Side-chain substitutions in a minibinder against a LytTR family protein

The target is the LytTR family transcriptional regulator DNA-binding domain-containing protein from Bacillales.

Target sequence: MEQSQTNFRLSCCRLVNGEVIKKPHVLVPVDDVVLIDTVDLSKYDRRLRIRTIDEEYVFNMSGSLAAMEDMLSDFGFWRTDTKNLINMRHVDRVIHSMFAAEAVFKNTEIRGTVAKIKLNLLKEAFPEIPVLRGGLL

Starting binder sequence: MTPDIRLLLKMRKVVDDLLEENGLSGKSDEERNEIVFELMAELGIYYIPQTPEDEEMRHLKVR

This is the structural model for those sequences.
């Protein structure tokens, strides 16, 4: 396995119990990020949520999952579903059922959504990651 | 080629294209690289070098 290390970090604020902690700003290492999705802070304030094993953050700049996908694609991030971007280096296994597929990450209870149409692409790109049928976790 | 270099070159192409379109093609590699880092910081994405070798990214040559 090739290790991908990066010196890039994302400018964020911590998100604790639904509340954005506005100071201090935190530079979150890209390598620590497990999953990126969106969170509605209010009716008119939708932000990118940055999740690591230990913490949740909101990204400080406006942006979309598509833009972030473009910026982070060389660091092992995949848009496995319309609602999330996941760091494949943190994935332990993929579980699928008749209705859904999920990425299970190392050392965290976070789950990533995987569109079933993406399963074959993921198997080809990451043959080392097991793809298992659900119900026998 | 490292993933950091790939991202920097992707952004450098955007910067180079904008400079050419606006008649500012005379800027040096170092000036252009500095603009890349500033642009990325404006987008919330910061390069935090850990070693002296990491600092050499400021001297990335495209030509």
């Amino acid at each position: 396995m090739e290790q991908s290390q990066t010196n890039f970090r994302l400018s964020c604020c911590r998100l604790v119990n639904g509340e954005v902690i506005k100071k201090p700003h935190v530079l979150v290492p890209v390598d620590d990020v497990v999953l990126i999705d969106t969170v509605d802070l209010s009716k008119y304030d939708r932000r990118l949520r940055i999740r690591t094993i230990d913490e949740e953050y909101v990204f400080n700049m406006s942006g979309s999952l598509a833009a972030m996908e473009d910026m982070l694609s060389d660091f092992g991030f995949w848009r496995t579903d319309t609602k999330n971007l996941i760091n494949m280096r943190h994935v332990d296994r993929v579980i699928h059922s008749m209705f859904a597929a999920e990425a299970v990450f190392k050392n965290t209870e976070i789950r990533g959504t995987v569109a079933k149409i993406k399963l074959n692409l993921l198997k080809e790109a990451f043959p080392e990651i097991p793809v298992l049928r659900g119900g026998l976790l | 080629m490292t993933p950091d270099i790939r991202l920097l070159l992707k952004m450098r192409k955007v910067v180079d294209d904008l400079l050419e379109e606006n008649g500012l093609s005379g800027k040096s590699d170092e000036e252009r690289n500095e603009i890349v880092f500033e642009l990325m910081a404006e987008l919330g994405i910061y390069y935090i070098p850990q070693t002296p070798e990491d600092e050499e990214m400021r001297h990335l040559k495209v030509r």

All structures and binding outcomes described here are predictions, with no experimental measurement behind them.

The first mutant has leucine in place of Asp4, a residue of the binder's first helix that hydrogen-bonds to target Thr6 and the Asn7 backbone and lies against Thr6 and Phe8. In summary, the prediction is a large setback. No reliable bound arrangement emerges, plausibly because the leucine side chain cannot form hydrogen bonds. The starting design remains the current lead.

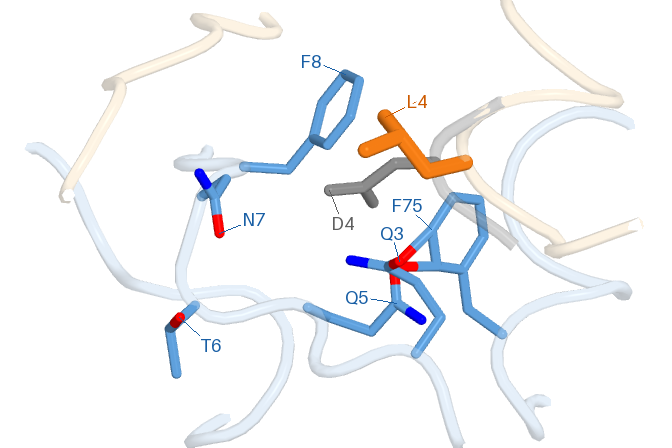
Leucine (orange) in place of binder Asp4 (gray), with target residues in blue, including Thr6, Asn7 and Phe8. Throughout, dashed lines are the polar contacts of just the one model drawn; the description keeps to bonds found in a majority of the models.

The next mutant combines serine in place of Asp4 with methionine in place of Tyr47, a binder strand residue that hydrogen-bonds to target Asn7 and touches Asn7 and Phe8. The predicted effect is that binding gets much weaker. Ser4 bonds to Asn7 and touches Phe8 but loses Thr6, while Met47 keeps the packing without the hydrogen bond. Either polar loss could contribute.

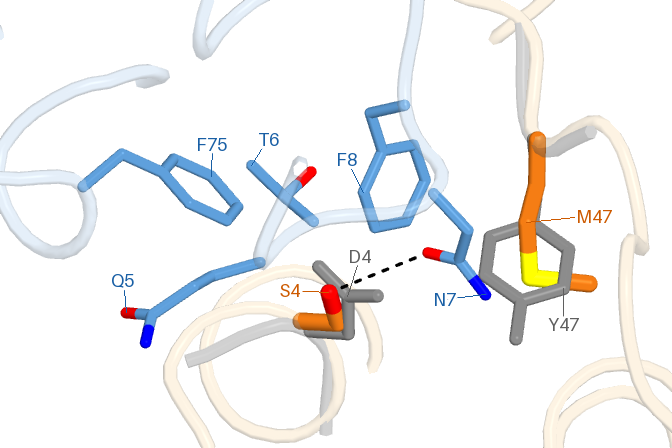
Serine in place of Asp4 and methionine in place of Tyr47, near target Thr6, Asn7 and Phe8.

Aspartate in place of Leu7 is paired with lysine in place of Met40, in the binder's second helix. Both original residues contact target Phe8, and Leu7 also meets target Met71 and Phe75. According to the prediction, the pair makes the binder far worse at holding the target. The complex cannot be modelled with confidence, probably because burying charges against this hydrophobic patch is costly.

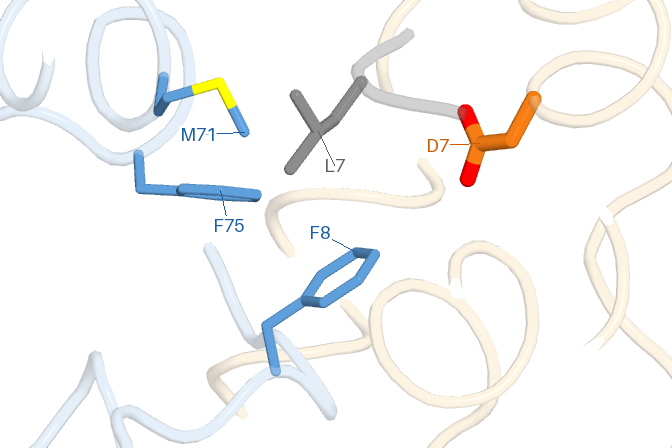
Aspartate in place of Leu7, overlaid on the earlier design's pose, with target Phe8, Met71 and Phe75.

Serine in place of Asp4 now accompanies phenylalanine in place of Leu7, altering both the polar link to target Thr6 and Asn7 and the contact with the hydrophobic patch. Computationally, this mutant binds unfavorably compared with the current lead. Phe7 retains leucine's partners, Ser4 bonds to the Thr6 backbone, and binder Ile45 reaches target Leu10. However, binder Pro3 loses target Asp74, binder Met11 loses Met71, and Tyr47 no longer bonds to Asn7, suggesting a shifted fit.

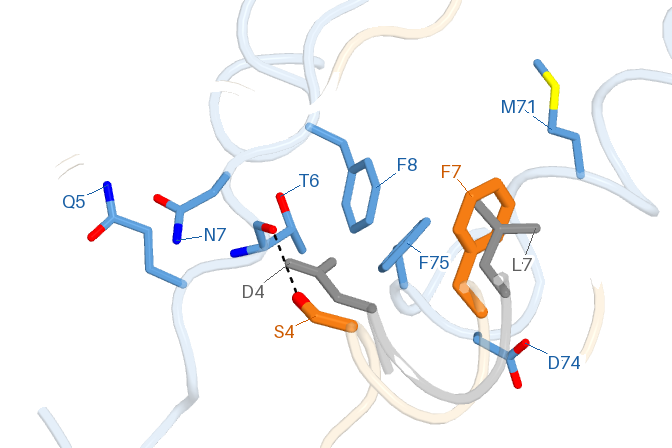
Serine in place of Asp4 and phenylalanine in place of Leu7, near target Thr6, Phe8, Met71 and Phe75.

Another mutant carries methionine in place of Leu43 and valine in place of Tyr46. Leu43, in the second helix, only grazes target Phe59 and Met61; Tyr46, in the strand, pairs its backbone with target Arg9 and touches target Ser11 and Leu27. For predicted binding, the combination is beneficial, and both substitutions enter the current lead. Met43 rests against target Met71, while Val46 gives up Ser11 but keeps the backbone bond and Leu27. Methionine's reach or valine's preference for strands may be responsible.

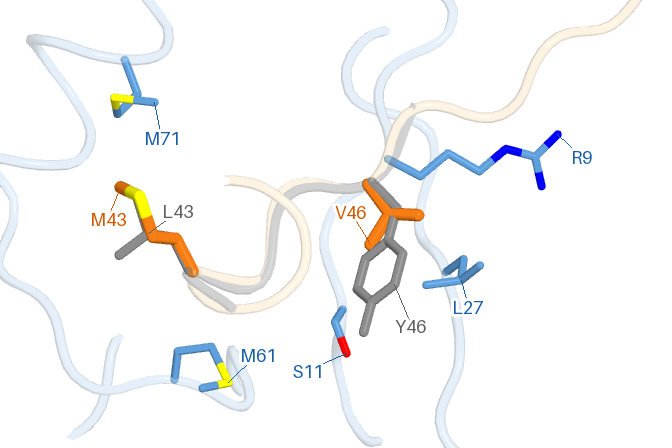
Valine in place of Tyr46 and methionine in place of Leu43, with target Arg9, Ser11, Leu27, Met61 and Met71.

Alanine in place of Pro3 comes with threonine in place of Ile45. Pro3, early in the first helix, contacts target Asp74 and Phe75, and Ile45, in the strand, contacts Phe8 and Met71. Modelled binding trails that of the current lead by a wide margin. Neither new residue holds a stable contact, Met11 and Met43 leave Met71, and binder Ile48 leaves Leu27. Smaller side chains, one of them polar, seem to loosen the hydrophobic cluster.

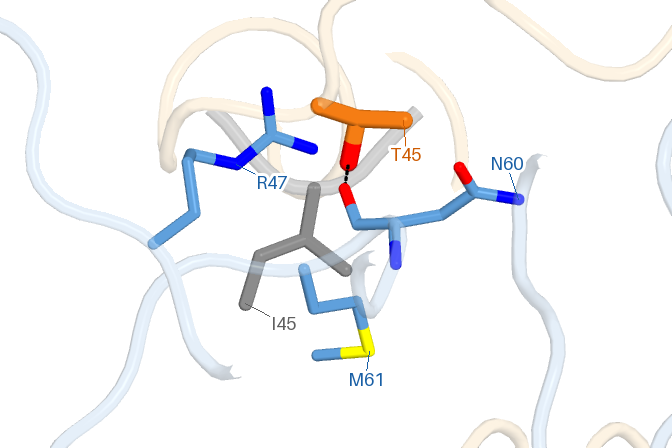
Threonine in place of Ile45, with the old binder overlaid on the new pose and target Arg47, Asn60 and Met61 drawn.

Leucine in place of Pro3 changes only the residue facing target Asp74 and Phe75. The computed result amounts to a setback. Leu3 keeps Phe75 but exchanges Asp74 for target Gln5. Proline's compact, rigid ring may suit the start of this helix better.

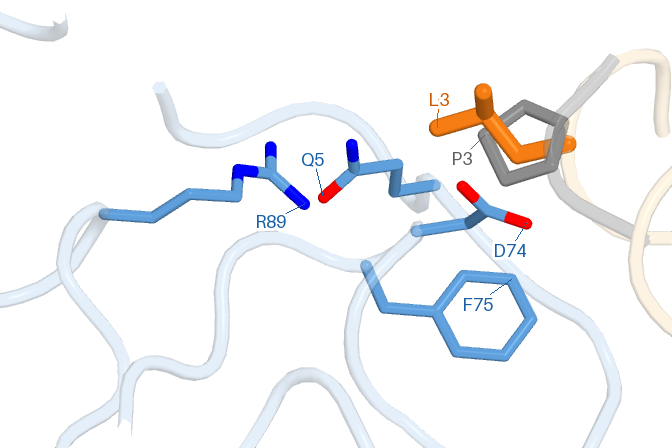
Leucine in place of Pro3, with target Gln5, Asp74, Phe75 and Arg89.

Serine in place of Asp4 is next made alone, at the site contacting target Thr6, Asn7 and Phe8. The expected effect is that binding becomes much weaker. Ser4 bonds to the target backbone at Gln5 and Asn7 but loses Thr6 and Phe8, and Ile48 loses Leu27. A new salt bridge from binder Lys10 to target Asp74 apparently cannot make up for the shorter, uncharged side chain.

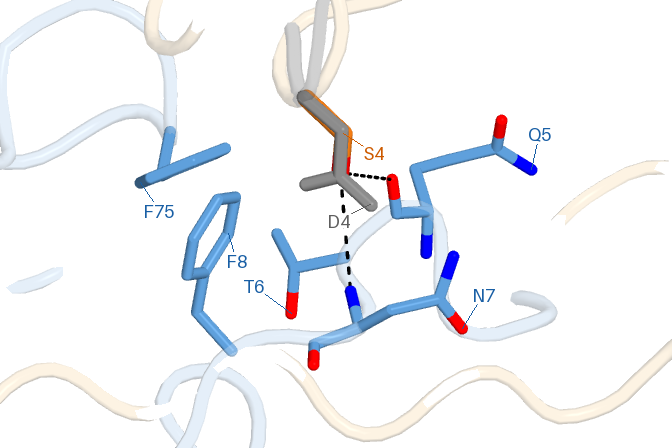
Serine in place of Asp4, near target Gln5, Thr6, Asn7 and Phe8.

Glutamate in place of Asp54 lengthens a side chain in the binder's third helix that hydrogen-bonds to target Asn7. The prediction is that this makes the binder worse at holding the target. Glu54 still bonds to Asn7, so the contacts do not explain the decline.

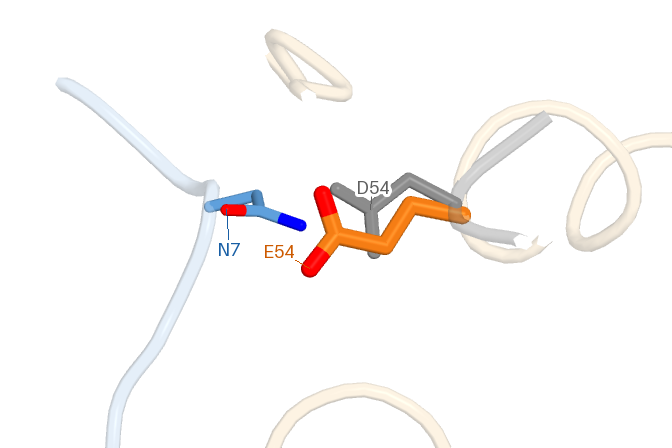
Glutamate in place of Asp54, beside target Asn7.

Alanine in place of Asp4 leaves a methyl group where aspartate meets target Thr6, Asn7 and Phe8. In the computation, this mutant compares very unfavorably with the current lead. Ala4 merely brushes Phe8 and Phe75, Tyr47 loses its bond to Asn7, and Ile48 loses Leu27. Aspartate thus appears to help position distant parts of the interface.

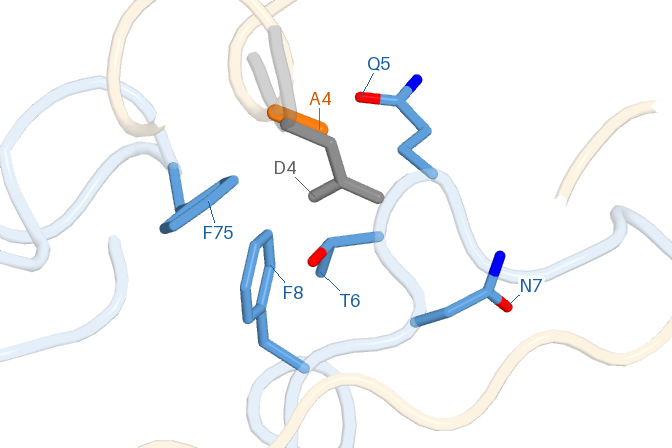
Alanine in place of Asp4, near target Thr6, Asn7, Phe8 and Phe75.

Methionine in place of Glu42 removes a charge from the second helix, at a site in marginal contact with target Met61. For predicted binding, the substitution is inconsequential, and it is not retained. Met42 engages Met61 just as faintly, which suggests that the position is peripheral.

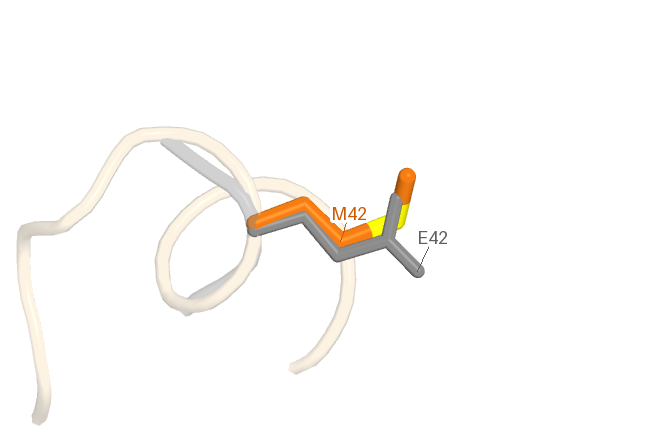
Methionine in place of Glu42, with no target residue near enough to be drawn.

Asparagine in place of Arg6 alters a first-helix residue lying against target Asp74. Predicted binding falls far behind that of the current lead. The mutant has no dependable placement on the target. A long, positive side chain probably complements Asp74 in a way that short, neutral asparagine cannot.

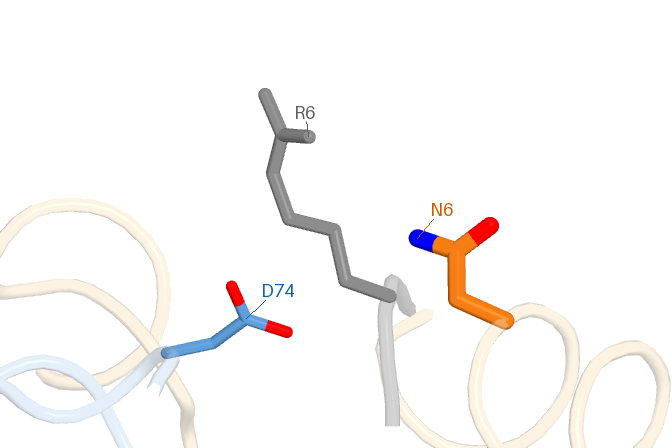
Asparagine in place of Arg6, overlaid on the earlier design's pose, with target Asp74.

Proline in place of Asp4 is combined with methionine in place of Ile45. Both original residues touch target Phe8, with Asp4 also engaging Thr6 and Asn7, and Ile45 meeting Met71. Overall, the prediction is a severe setback. Met45 spreads across target Phe8, Leu10, Met71, Leu72 and Phe75, but Pro4 touches only Phe75, Leu7 and Met11 lose Met71, and Ile48 loses Leu27. The missing hydrogen bonds may suffice to explain this, although Met45 could also crowd its neighbors.

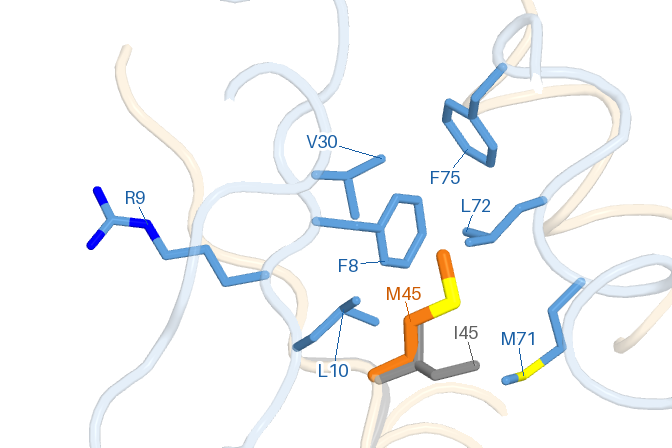
Methionine in place of Ile45, near target Phe8, Leu10, Met71, Leu72 and Phe75.

Phenylalanine in place of Asp4 and methionine in place of Leu7 change the binder's partners for the target's Thr6 loop and hydrophobic patch, respectively. Binding is predicted to become far weaker as a result. No convincing complex is obtained. The loss of aspartate is the probable cause, given the single substitutions there, and the effect of Met7 is unresolved.

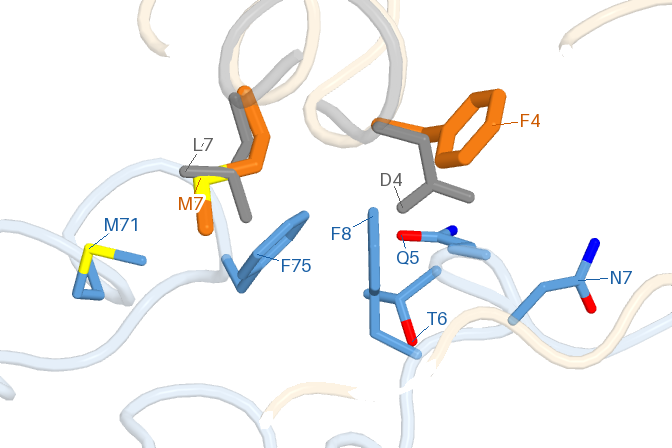
Phenylalanine in place of Asp4 and methionine in place of Leu7, near target Thr6, Phe8, Met71 and Phe75.

Glutamine in place of Asp4, facing target Thr6, Asn7 and Phe8, is joined by threonine in place of Met43, which touches Met71. According to the model, the binder becomes worse at holding the target. Gln4 reproduces aspartate's contacts, perhaps explaining a milder decline than in most mutants at this position. Thr43, however, loses Met71 and only skims Phe59 and Met61, and Tyr47 loses its bond to Asn7. The cost cannot be assigned to either substitution alone.

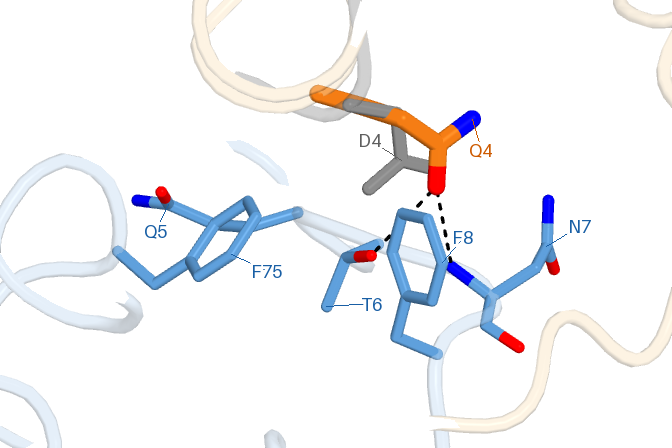
Glutamine in place of Asp4, near target Thr6, Asn7 and Phe8.

Leucine in place of Phe37 changes a second-helix residue with no persistent target contact. Computationally, this mutant binds favorably compared with the current lead, and so replaces it. Leu37 settles against target Phe8, while binder Leu8 loses its contact with that ring. The smaller aliphatic side chain may fit more readily into the cluster around Phe8.

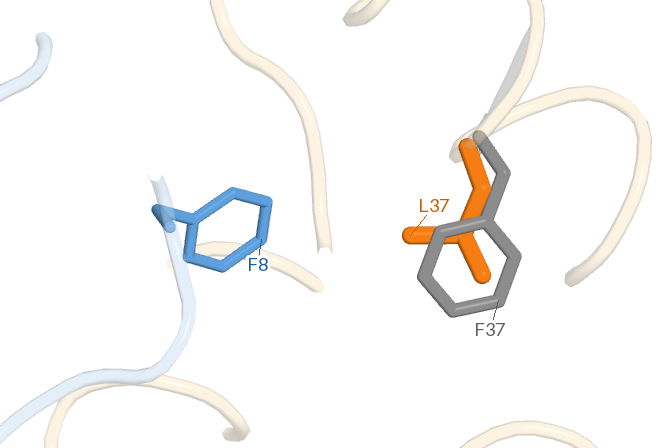
Leucine in place of Phe37, beside target Phe8.

Glutamine in place of Leu7, which contacts target Phe8, Met71 and Phe75, is paired with glutamate in place of Asp54, which bonds to Asn7. For predicted binding, the pair is very harmful. The bound arrangement is too uncertain to assign contacts. Since Glu54 alone costs less in an earlier lead, a polar amide in the hydrophobic patch probably adds to the damage.

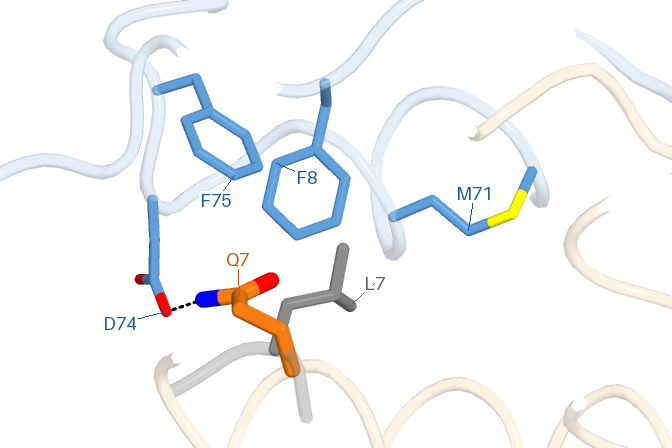
Glutamine in place of Leu7, with target Phe8, Met71, Asp74 and Phe75.

Leucine in place of Met40 puts a branched side chain at a second-helix site touching target Phe8. Modelled binding resembles that of the current lead, which keeps Met40. Leu40 preserves the Phe8 contact, while binder Lys10 trades its salt bridge with target Asp70 for one with Asp74 and a hydrogen bond to target Ser73. Either hydrophobic residue appears adequate here.

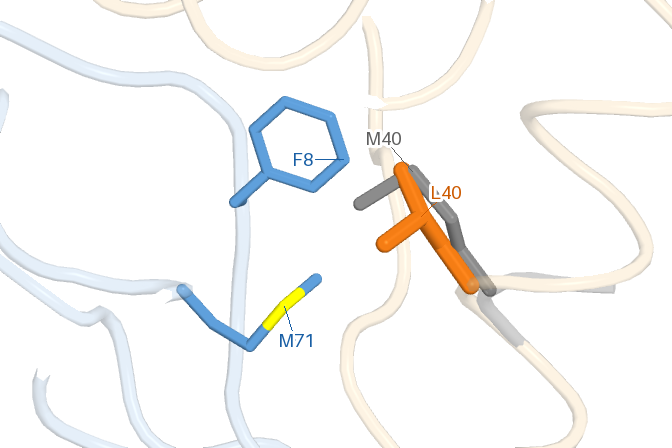
Leucine in place of Met40, with target Phe8 and Met71.

The best design overall carries leucine in place of Phe37, methionine in place of Leu43 and valine in place of Tyr46. It is predicted to bind better than the starting design, with a confidently modelled interface.

Final binder sequence: MTPDIRLLLKMRKVVDDLLEENGLSGKSDEERNEIVLELMAEMGIVYIPQTPEDEEMRHLKVR

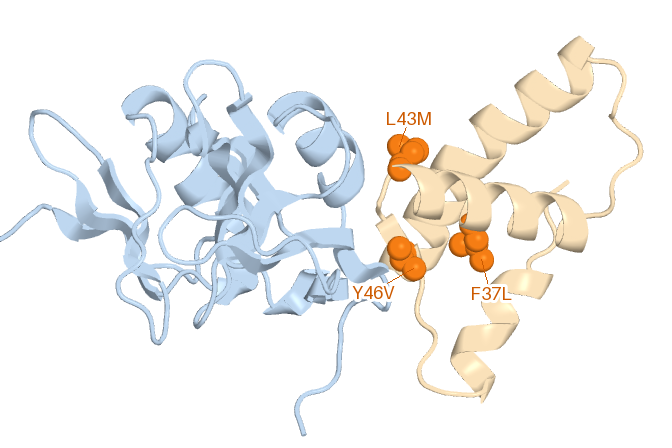
The final complex, with the target pale blue, the binder pale orange and side chains that differ from the start as orange spheres.

The predictions favor a binder that covers target Phe8, Met71 and Phe75 with nonpolar side chains. Binder Leu7 spans this patch, Ile45 bridges Phe8 and Met71, Leu37 and methionine or leucine at position 40 meet Phe8, and Met11 and Met43 meet Met71. Alongside, binder Gly44, Val46 and Ile48 form backbone hydrogen bonds with target Ser11, Arg9 and Asn7, respectively.

At the polar rim, the predictions favor aspartate at binder position 4 for target Thr6 and Asn7, with Tyr47 and Asp54 also bonding to Asn7, and a compact Pro3 and positive Arg6 beside target Asp74. They argue against replacing Asp4, enlarging Pro3 to leucine, shortening Arg6 to asparagine or lengthening Asp54. On the evidence of paired substitutions, they also disfavor charged or polar side chains at binder positions 7, 40, 43 and 45.